# Redesigning a nanobody against an integron-associated effector binding protein

The target was an integron-associated effector binding protein domain-containing protein from Bacillota.

Target sequence: MQTIIIVLDPGELVNPDLDLRYCVPDRIAELTNDSIRDNGYDYIDTEEHKPGPLMGIWLETEDAGENWPAVLNILQMEKFRGNDLSKSAKIYISDHEADDIENCVLVYPQ

Starting nanobody, numbered sequentially rather than by an antibody scheme: DVQLVESGGGLVQPGGSLRLSCAASESISGIILMAWYRQGPGEQRELVAVISTGGITSYADSVKGRFTISRDNAKNMVYLLMSNLRPEDTAVYYCNRNVVDPWGQGTQVTVSS

In silico complex, binder last:
């Protein structure tokens, strides 16, 4: 399985809400017919010049390089808890199971 | 690369209807999401509607209730039925499967009072 990670900065959201860790992956799985599935969440410590916790939403899929644009389209089309997540989210991918963004490639924003 | 050709645009009065068509050069049955975008004069391109392989749809708030996206996998076609058109719907409309693929020429929709 390959990895897609959505990274959210709560400071960039109009309505930061912990339910995002559940409603976002649930909707993605629904719209993609489980081609992109929930693989949990975790907080991400920032680098020293960007203090504060970020929220990572892990997704699993068979081909992250092919499928990550569908994730972006969903964030662009729908608001989640009143947020337009496409305005500030980052998307990372890996061609393997990855448990942190250091082993991933940033694909959005480009 | 998949080639997508948009058609069906034109000049229409406010309140009118149009059906846009998107013909794909390859099978679309395996494409997770197909989408319609639009770009108005001096505006950024915006996502209008998406449809999954399984027929689940989502719409931008500005068109919800007025536009219907559909796909016909047997004909390799995606459609956008636009109803109750407004002047702010004036734009070039594009279909695409994702934001990284090349854009086609699009089809112009003009809603003139």

All structures and binding effects described here came from computed models of the complex, not from measurements.

## Leu33Gly and Tyr59Asn

The first mutant combined Leu33Gly in CDR1 with Tyr59Asn in CDR2, and predicted affinity fell relative to its parent, the starting nanobody. Leu33 had rested against Ala70 and Ile74 on a target helix, while Tyr59 only grazed the target's Met77. The mutant could not be placed reliably on the target. Glycine has no side chain to cover that hydrophobic patch, which may explain the loss, but either replacement could have been responsible. Neither was kept.

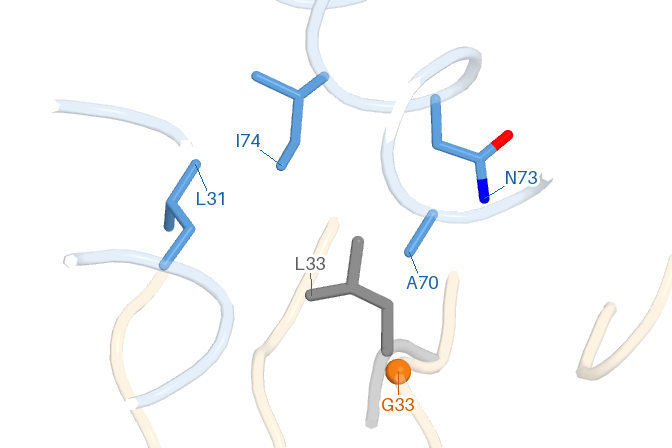
Leu33Gly laid onto the parent's pose, with the old side chain in gray, the new residue in orange and target residues Leu31, Ala70, Asn73 and Ile74 in blue. The close-ups each come from a single predicted structure, whose polar contacts are dashed; the text counts only contacts that most of the models share.

## Ser52Asn

Ser52Asn, in CDR2, left predicted affinity about the same. Serine had made only light contact with the target's Leu31. The longer asparagine packed against that leucine and hydrogen-bonded to the target backbone at Glu30 and Leu31. An amide is a natural partner for exposed backbone, yet these contacts brought no clear benefit here, and the parent stayed as it was.

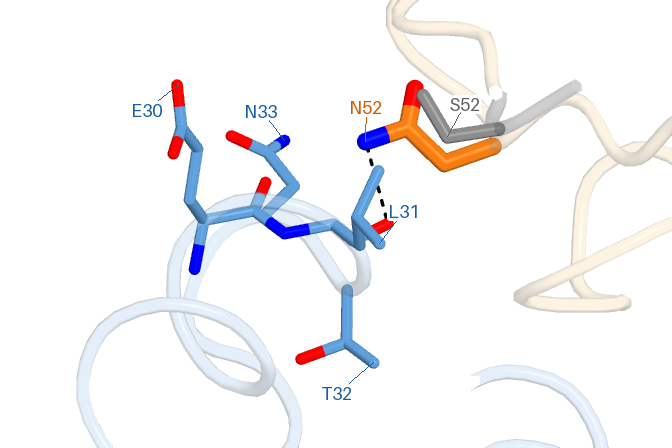
Ser52Asn beside target residues Glu30, Leu31, Thr32 and Asn33.

## Gly54Ala

The predicted effect of Gly54Ala, also in CDR2, was neutral. Glycine had no consistent contact with the target, and the added methyl group only brushed the target's Asn33. So marginal a contact fitted the lack of change, and the replacement was not adopted.

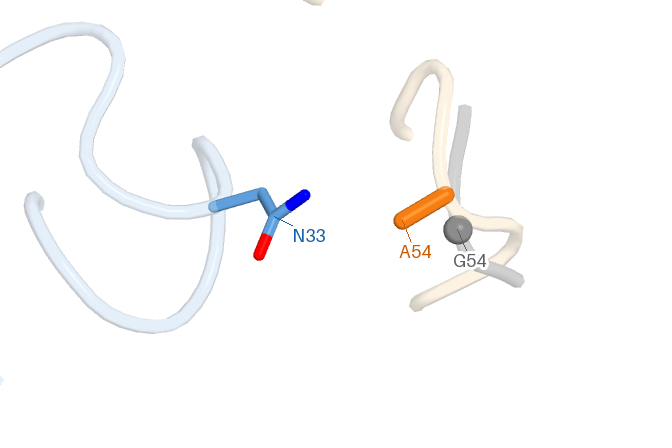
Gly54Ala near the target's Asn33.

## Ser58His

Ser58His in CDR2 was predicted to destabilize the complex. The parent's serine sat against the target's Glu78 and formed a hydrogen bond with it, whereas the mutant had no dependable binding pose. A small hydroxyl suits a close approach to a carboxylate, and an imidazole ring may have been too bulky for the same space. Ser58 was retained.

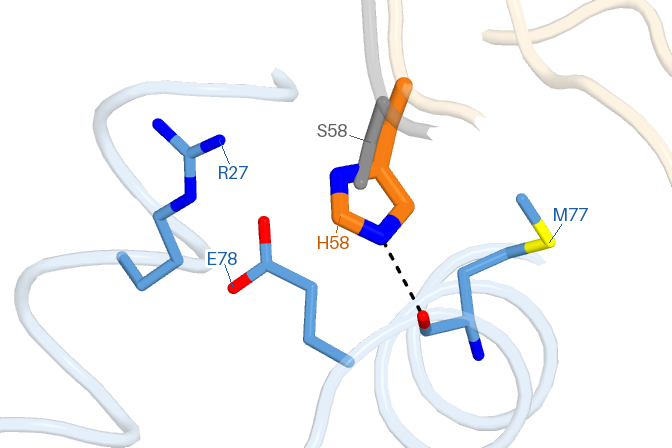
Ser58His with target residues Arg27, Met77 and Glu78.

## Ser52Asn and Tyr59Ile

With Ser52Asn and Tyr59Ile together in CDR2, predicted affinity rose. Asn52 turned serine's faint contact with the target's Leu31 into packing and a hydrogen bond to its backbone. Ile59, like the tyrosine before it, hardly reached the target's Met77, and the binder's Ile56 lost its packing against the target's Glu30.

Because Ser52Asn alone had been neutral, Tyr59Ile appeared to matter, at least alongside Asn52, although its contacts did not show why. The double mutant became the parent.

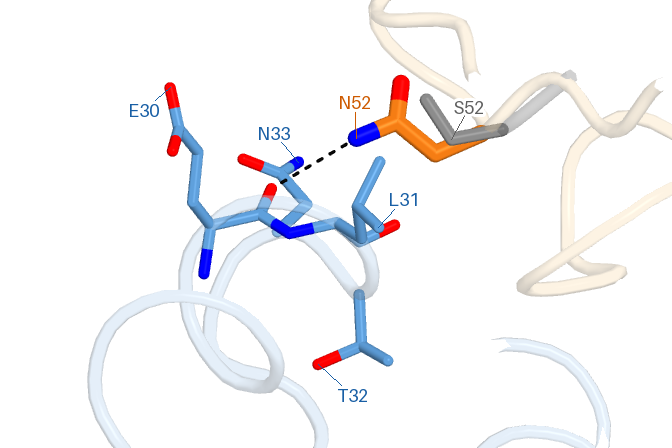
Ser52Asn in the double mutant, with target residues Glu30, Leu31, Thr32 and Asn33.

## Ser58Tyr

Ser58Tyr had a strongly negative predicted effect. It removed the serine that packed against and hydrogen-bonded to the target's Glu78, and the mutant's position on the target became uncertain. Tyrosine also carries a hydroxyl, but at the far end of a large ring. Together with the histidine result, this suggested that the site had little room to spare. The parent kept its serine.

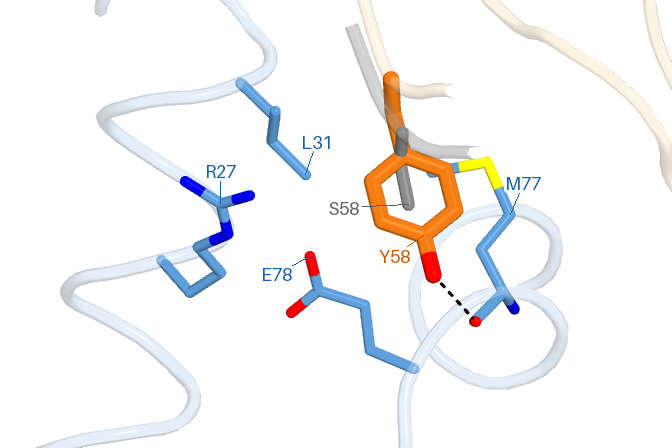
Ser58Tyr among target residues Arg27, Leu31, Met77 and Glu78.

## Gly54Ala alongside Asn52 and Ile59

Gly54Ala was tried again, now in the parent carrying Asn52 and Ile59, and predicted affinity increased. Where glycine had made no lasting contact, alanine again just skimmed the target's Asn33. This time, however, packing appeared elsewhere: the binder's Ile32 met the target's Ala70, and the binder's Ser58 met the target's Leu31.

Alanine restricts the backbone more than glycine does, so it may have helped the altered loop settle against the target. The same replacement could evidently have different effects in different parents. Ala54 was carried forward.

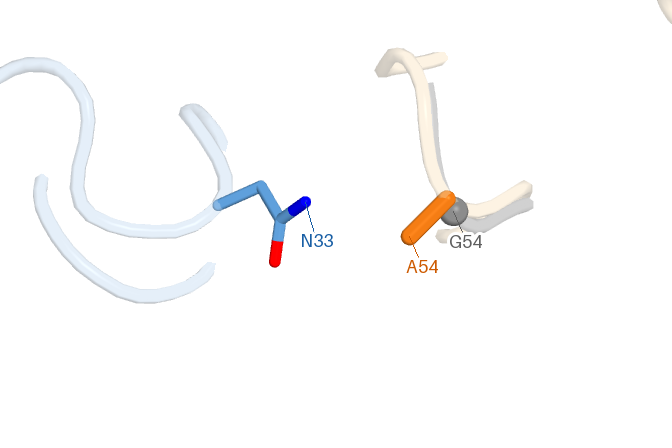
Gly54Ala with target residue Asn33.

## Asn52Ser

Restoring the original residue with Asn52Ser made predicted affinity fall sharply. Asparagine had packed against the target's Leu31 and hydrogen-bonded to the backbone of Glu30 and Leu31. Serine managed only a glancing contact with Leu31, and new packing of the binder's Ile56 on that leucine did not compensate. Serine was probably too short to reach the backbone. Although neutral when first introduced, Asn52 was important in this parent, and it stayed.

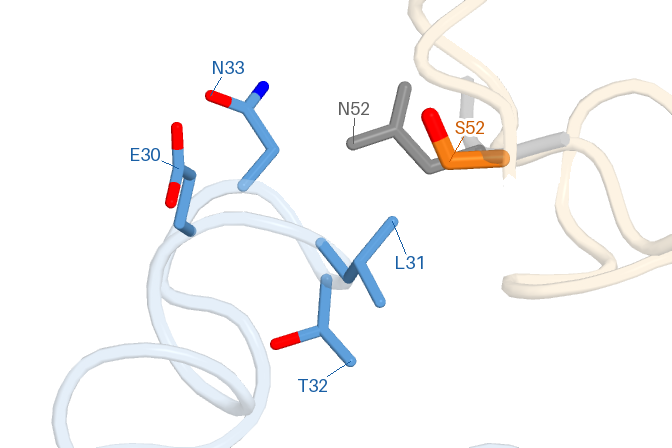
Asn52Ser next to target residues Glu30, Leu31, Thr32 and Asn33.

## Arg97Trp

In CDR3, Arg97Trp produced no clear change in predicted affinity. Arginine had formed a salt bridge with the target's Glu66 and, through its backbone, a hydrogen bond to Asn73. Tryptophan only lightly touched the target's Pro69 and Asn73, and the binder's Asn98 stopped packing against Pro69. The contacts did not explain why these losses cost so little. The parent continued with Arg97.

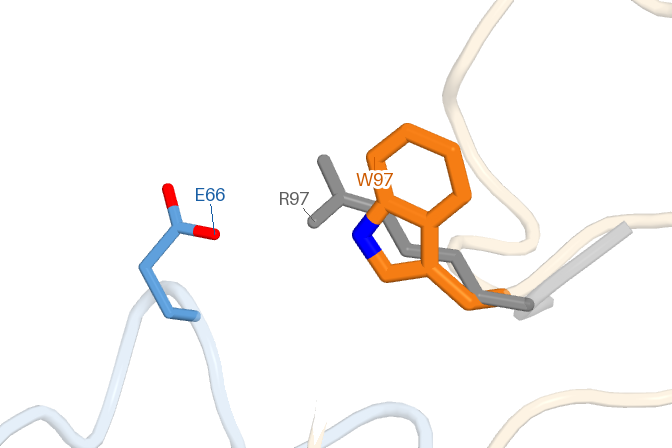
Arg97Trp and the target's Glu66.

## Thr53Leu

The CDR2 replacement Thr53Leu was predicted to destabilize the complex severely. Threonine had only a slight contact with the target's Asn33, yet the leucine mutant yielded no trustworthy pose. That contact alone hardly accounted for so large an effect. Perhaps a bigger, nonpolar side chain fitted poorly beside the asparagine, or the loop's shape depended on threonine. The replacement was dropped.

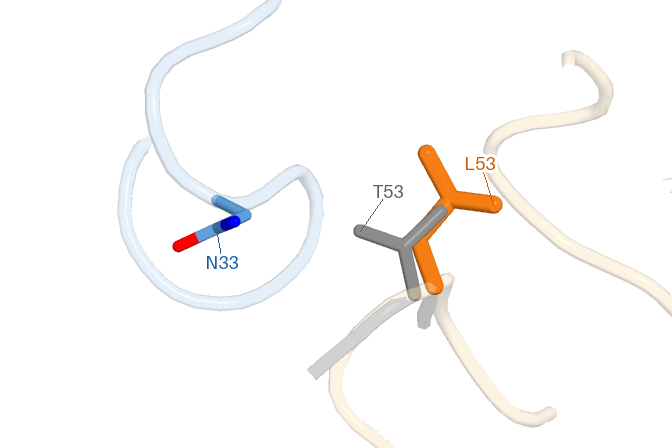
Thr53Leu beside the target's Asn33.

## Asn52Gln

Predicted affinity decreased steeply with Asn52Gln. The parent's asparagine lay against the target's Leu31 and bonded to the backbone there and at Glu30, while no convincing arrangement emerged for the mutant. Glutamine offers the same amide one methylene farther out. With the shorter serine also disfavored in this parent, the site appeared to need asparagine's particular reach, and Asn52 remained.

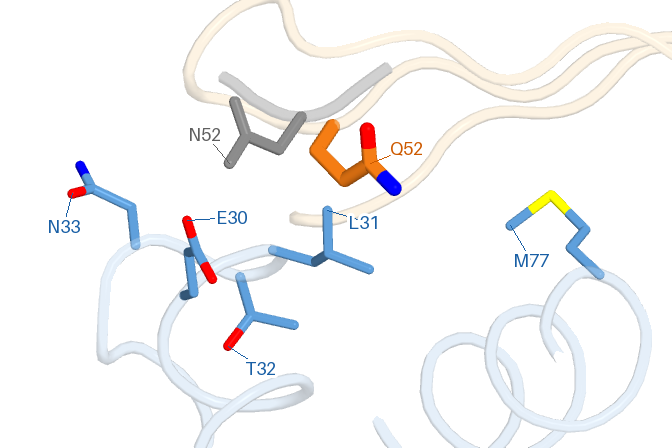
Asn52Gln with target residues Glu30, Leu31, Thr32, Asn33 and Met77.

## Val100Tyr

Val100Tyr in CDR3 had a positive predicted effect. Valine had packed only against the target's Trp68. Tyrosine preserved that contact and extended to Leu72 and the target's C-terminal Gln110. Its broad aromatic ring probably covered a largely hydrophobic surface that valine was too small to span. This mutant became the parent.

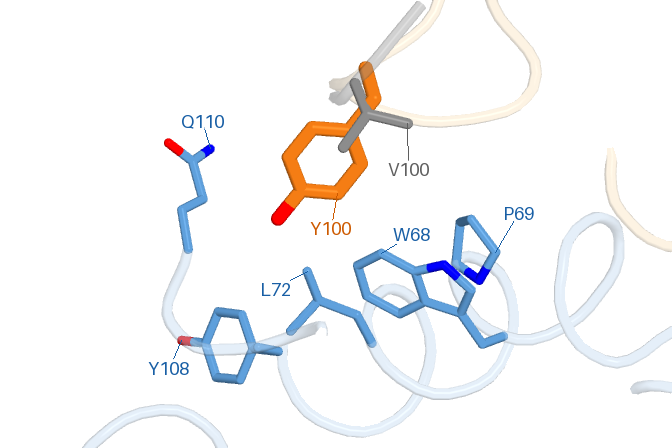
Val100Tyr among target residues Trp68, Pro69, Leu72, Tyr108 and Gln110.

## Leu33Ile and Tyr100Met

Pairing Leu33Ile in CDR1 with Tyr100Met in CDR3 caused a large fall in predicted affinity. In the parent, Leu33 covered the target's Ala70 and Ile74, and Tyr100 lay against Trp68, Leu72 and Gln110. The mutant's placement was too uncertain to assign contacts. Both new residues were hydrophobic, so shape may have been the problem: isoleucine branches closer to the backbone than leucine, and methionine lacks a flat ring. Their effects could not be separated, and both were discarded.

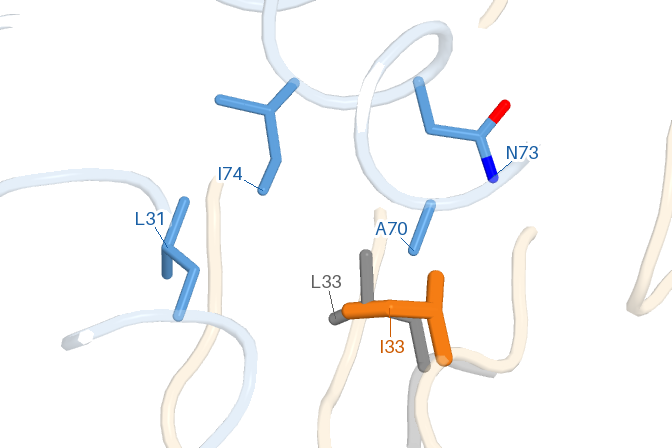
Leu33Ile with target residues Leu31, Ala70, Asn73 and Ile74.

## Asn52Gln alongside Tyr100

Asn52Gln was repeated in the parent carrying Tyr100, and the predicted effect was again strongly negative. Asparagine's hold on the target's Glu30 and Leu31 gave way to a complex with no well-defined pose. The added packing in CDR3 apparently could not offset an overlong side chain in CDR2, and the parent was unchanged.

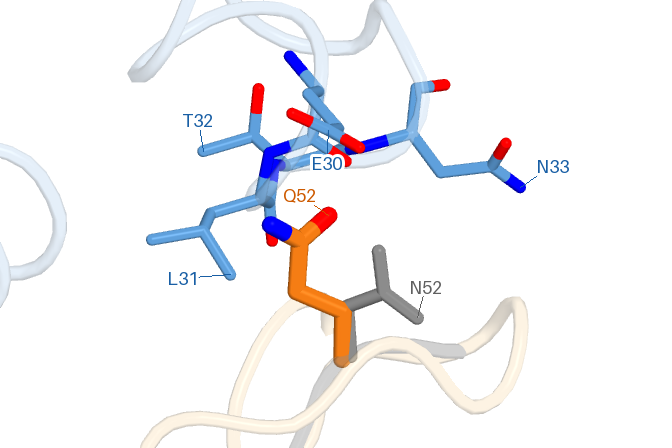
Asn52Gln laid onto the parent's pose, with target residues Glu30, Leu31, Thr32 and Asn33.

## Leu33Ser and Ile56Arg

Together, Leu33Ser in CDR1 and Ile56Arg in CDR2 were predicted to destabilize the complex greatly. Leu33 had packed against the target's Ala70 and Ile74, while Ile56 only grazed Glu30 and Leu31. The mutant could not be positioned with confidence. A small polar serine would be a poor match for the hydrophobic patch, and arginine would add length and charge near the target's Leu31, but neither was tested alone. Neither was carried forward.

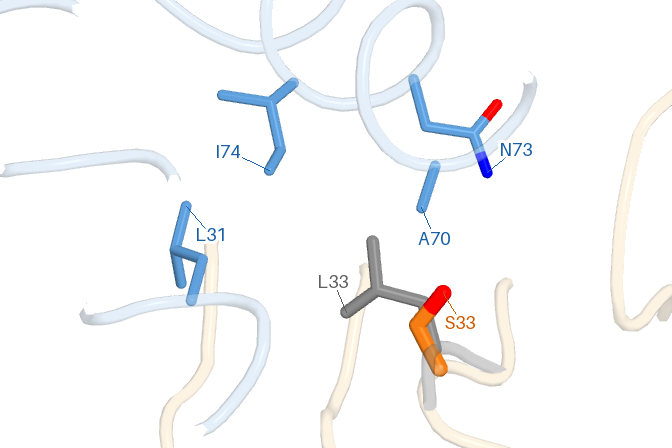
Leu33Ser laid onto the parent's pose, with target residues Leu31, Ala70, Asn73 and Ile74.

## Val99Gln

Val99Gln in CDR3 was predicted to stabilize the complex. Valine had no persistent partner on the target, whereas glutamine formed a hydrogen bond with the target's Gln76. The longer, polar side chain likely helped by reaching a helix residue with which valine's side chain could not hydrogen-bond. Gln99 joined the parent.

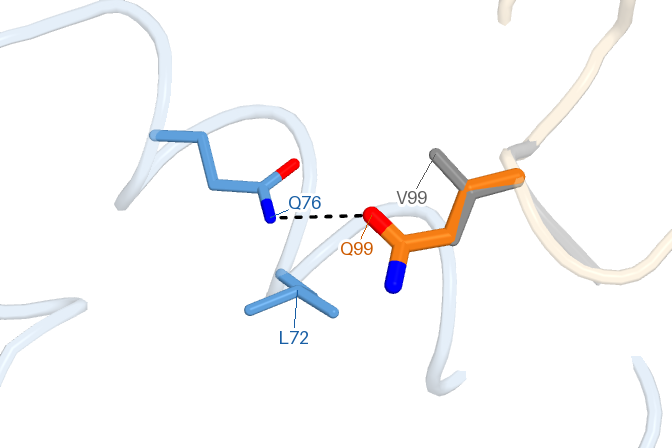
Val99Gln near target residues Leu72 and Gln76.

## Leu33Tyr

With Leu33Tyr in CDR1, predicted affinity decreased substantially. Leucine had fitted against the target's Ala70 and Ile74, and no reliable binding geometry was found with tyrosine. As a single replacement, this one showed that position 33 itself was sensitive. The ring may have been too large for a site suited to leucine's size and shape, a reading compatible with the double mutants containing glycine, isoleucine or serine. Leu33 was kept.

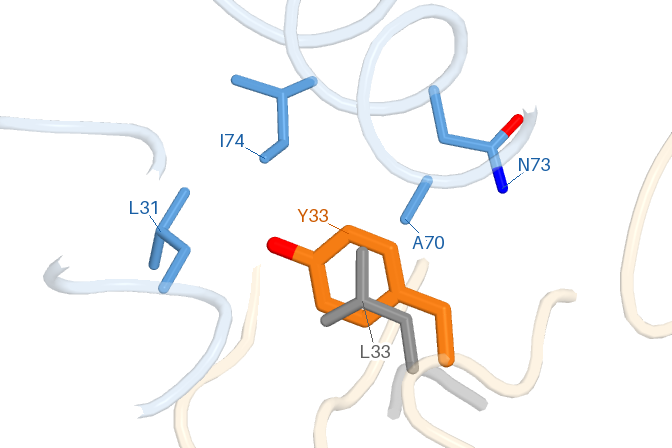
Leu33Tyr with target residues Leu31, Ala70, Asn73 and Ile74.

## The resulting nanobody

The best design carried Ser52Asn, Gly54Ala, Tyr59Ile, Val99Gln and Val100Tyr. Its predicted affinity was far higher than that of the starting nanobody, and its interface was modelled with confidence.

Final sequence: DVQLVESGGGLVQPGGSLRLSCAASESISGIILMAWYRQGPGEQRELVAVINTAGITSIADSVKGRFTISRDNAKNMVYLLMSNLRPEDTAVYYCNRNQYDPWGQGTQVTVSS

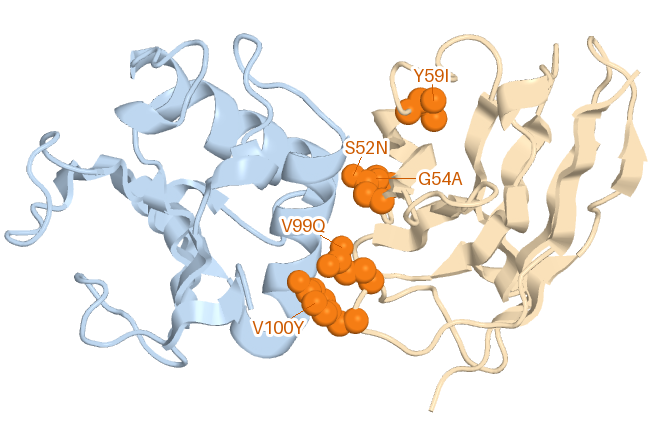
The whole final complex, with the target in pale blue, the binder in pale orange and the side chains that differ from the start as orange spheres.

## What this target wants from a binder

The predictions favored well-fitted hydrophobic side chains along the target helix running from Glu66 to Met77. Leucine at binder position 33 covered Ala70 and Ile74, and an aromatic tyrosine at 100 spread over Trp68, Pro69, Leu72 and nearby Gln110. The binder's Ile32, Leu47 and Val50 added packing, and its Tyr37 hydrogen-bonded to the target's Asn73, though these positions were never varied.

Around that core, the models preferred polar side chains of suitable length: asparagine at binder position 52 for the target backbone at Glu30 and Leu31, a small serine at 58 for Glu78, and glutamine at 99 for Gln76. Threonine at 53 also hydrogen-bonded to the target's Asn33 in the final complex. The binder's Ala54 and Ile59 were favored in combination with Asn52 despite little direct contact, while the salt bridge from Arg97 appeared dispensable.

The predictions argued against rings at 58, leucine at 53, tyrosine at 33, and either shortening or lengthening Asn52 in the remodelled loop. Other departures from Leu33 also looked risky, although they were seen only in double mutants.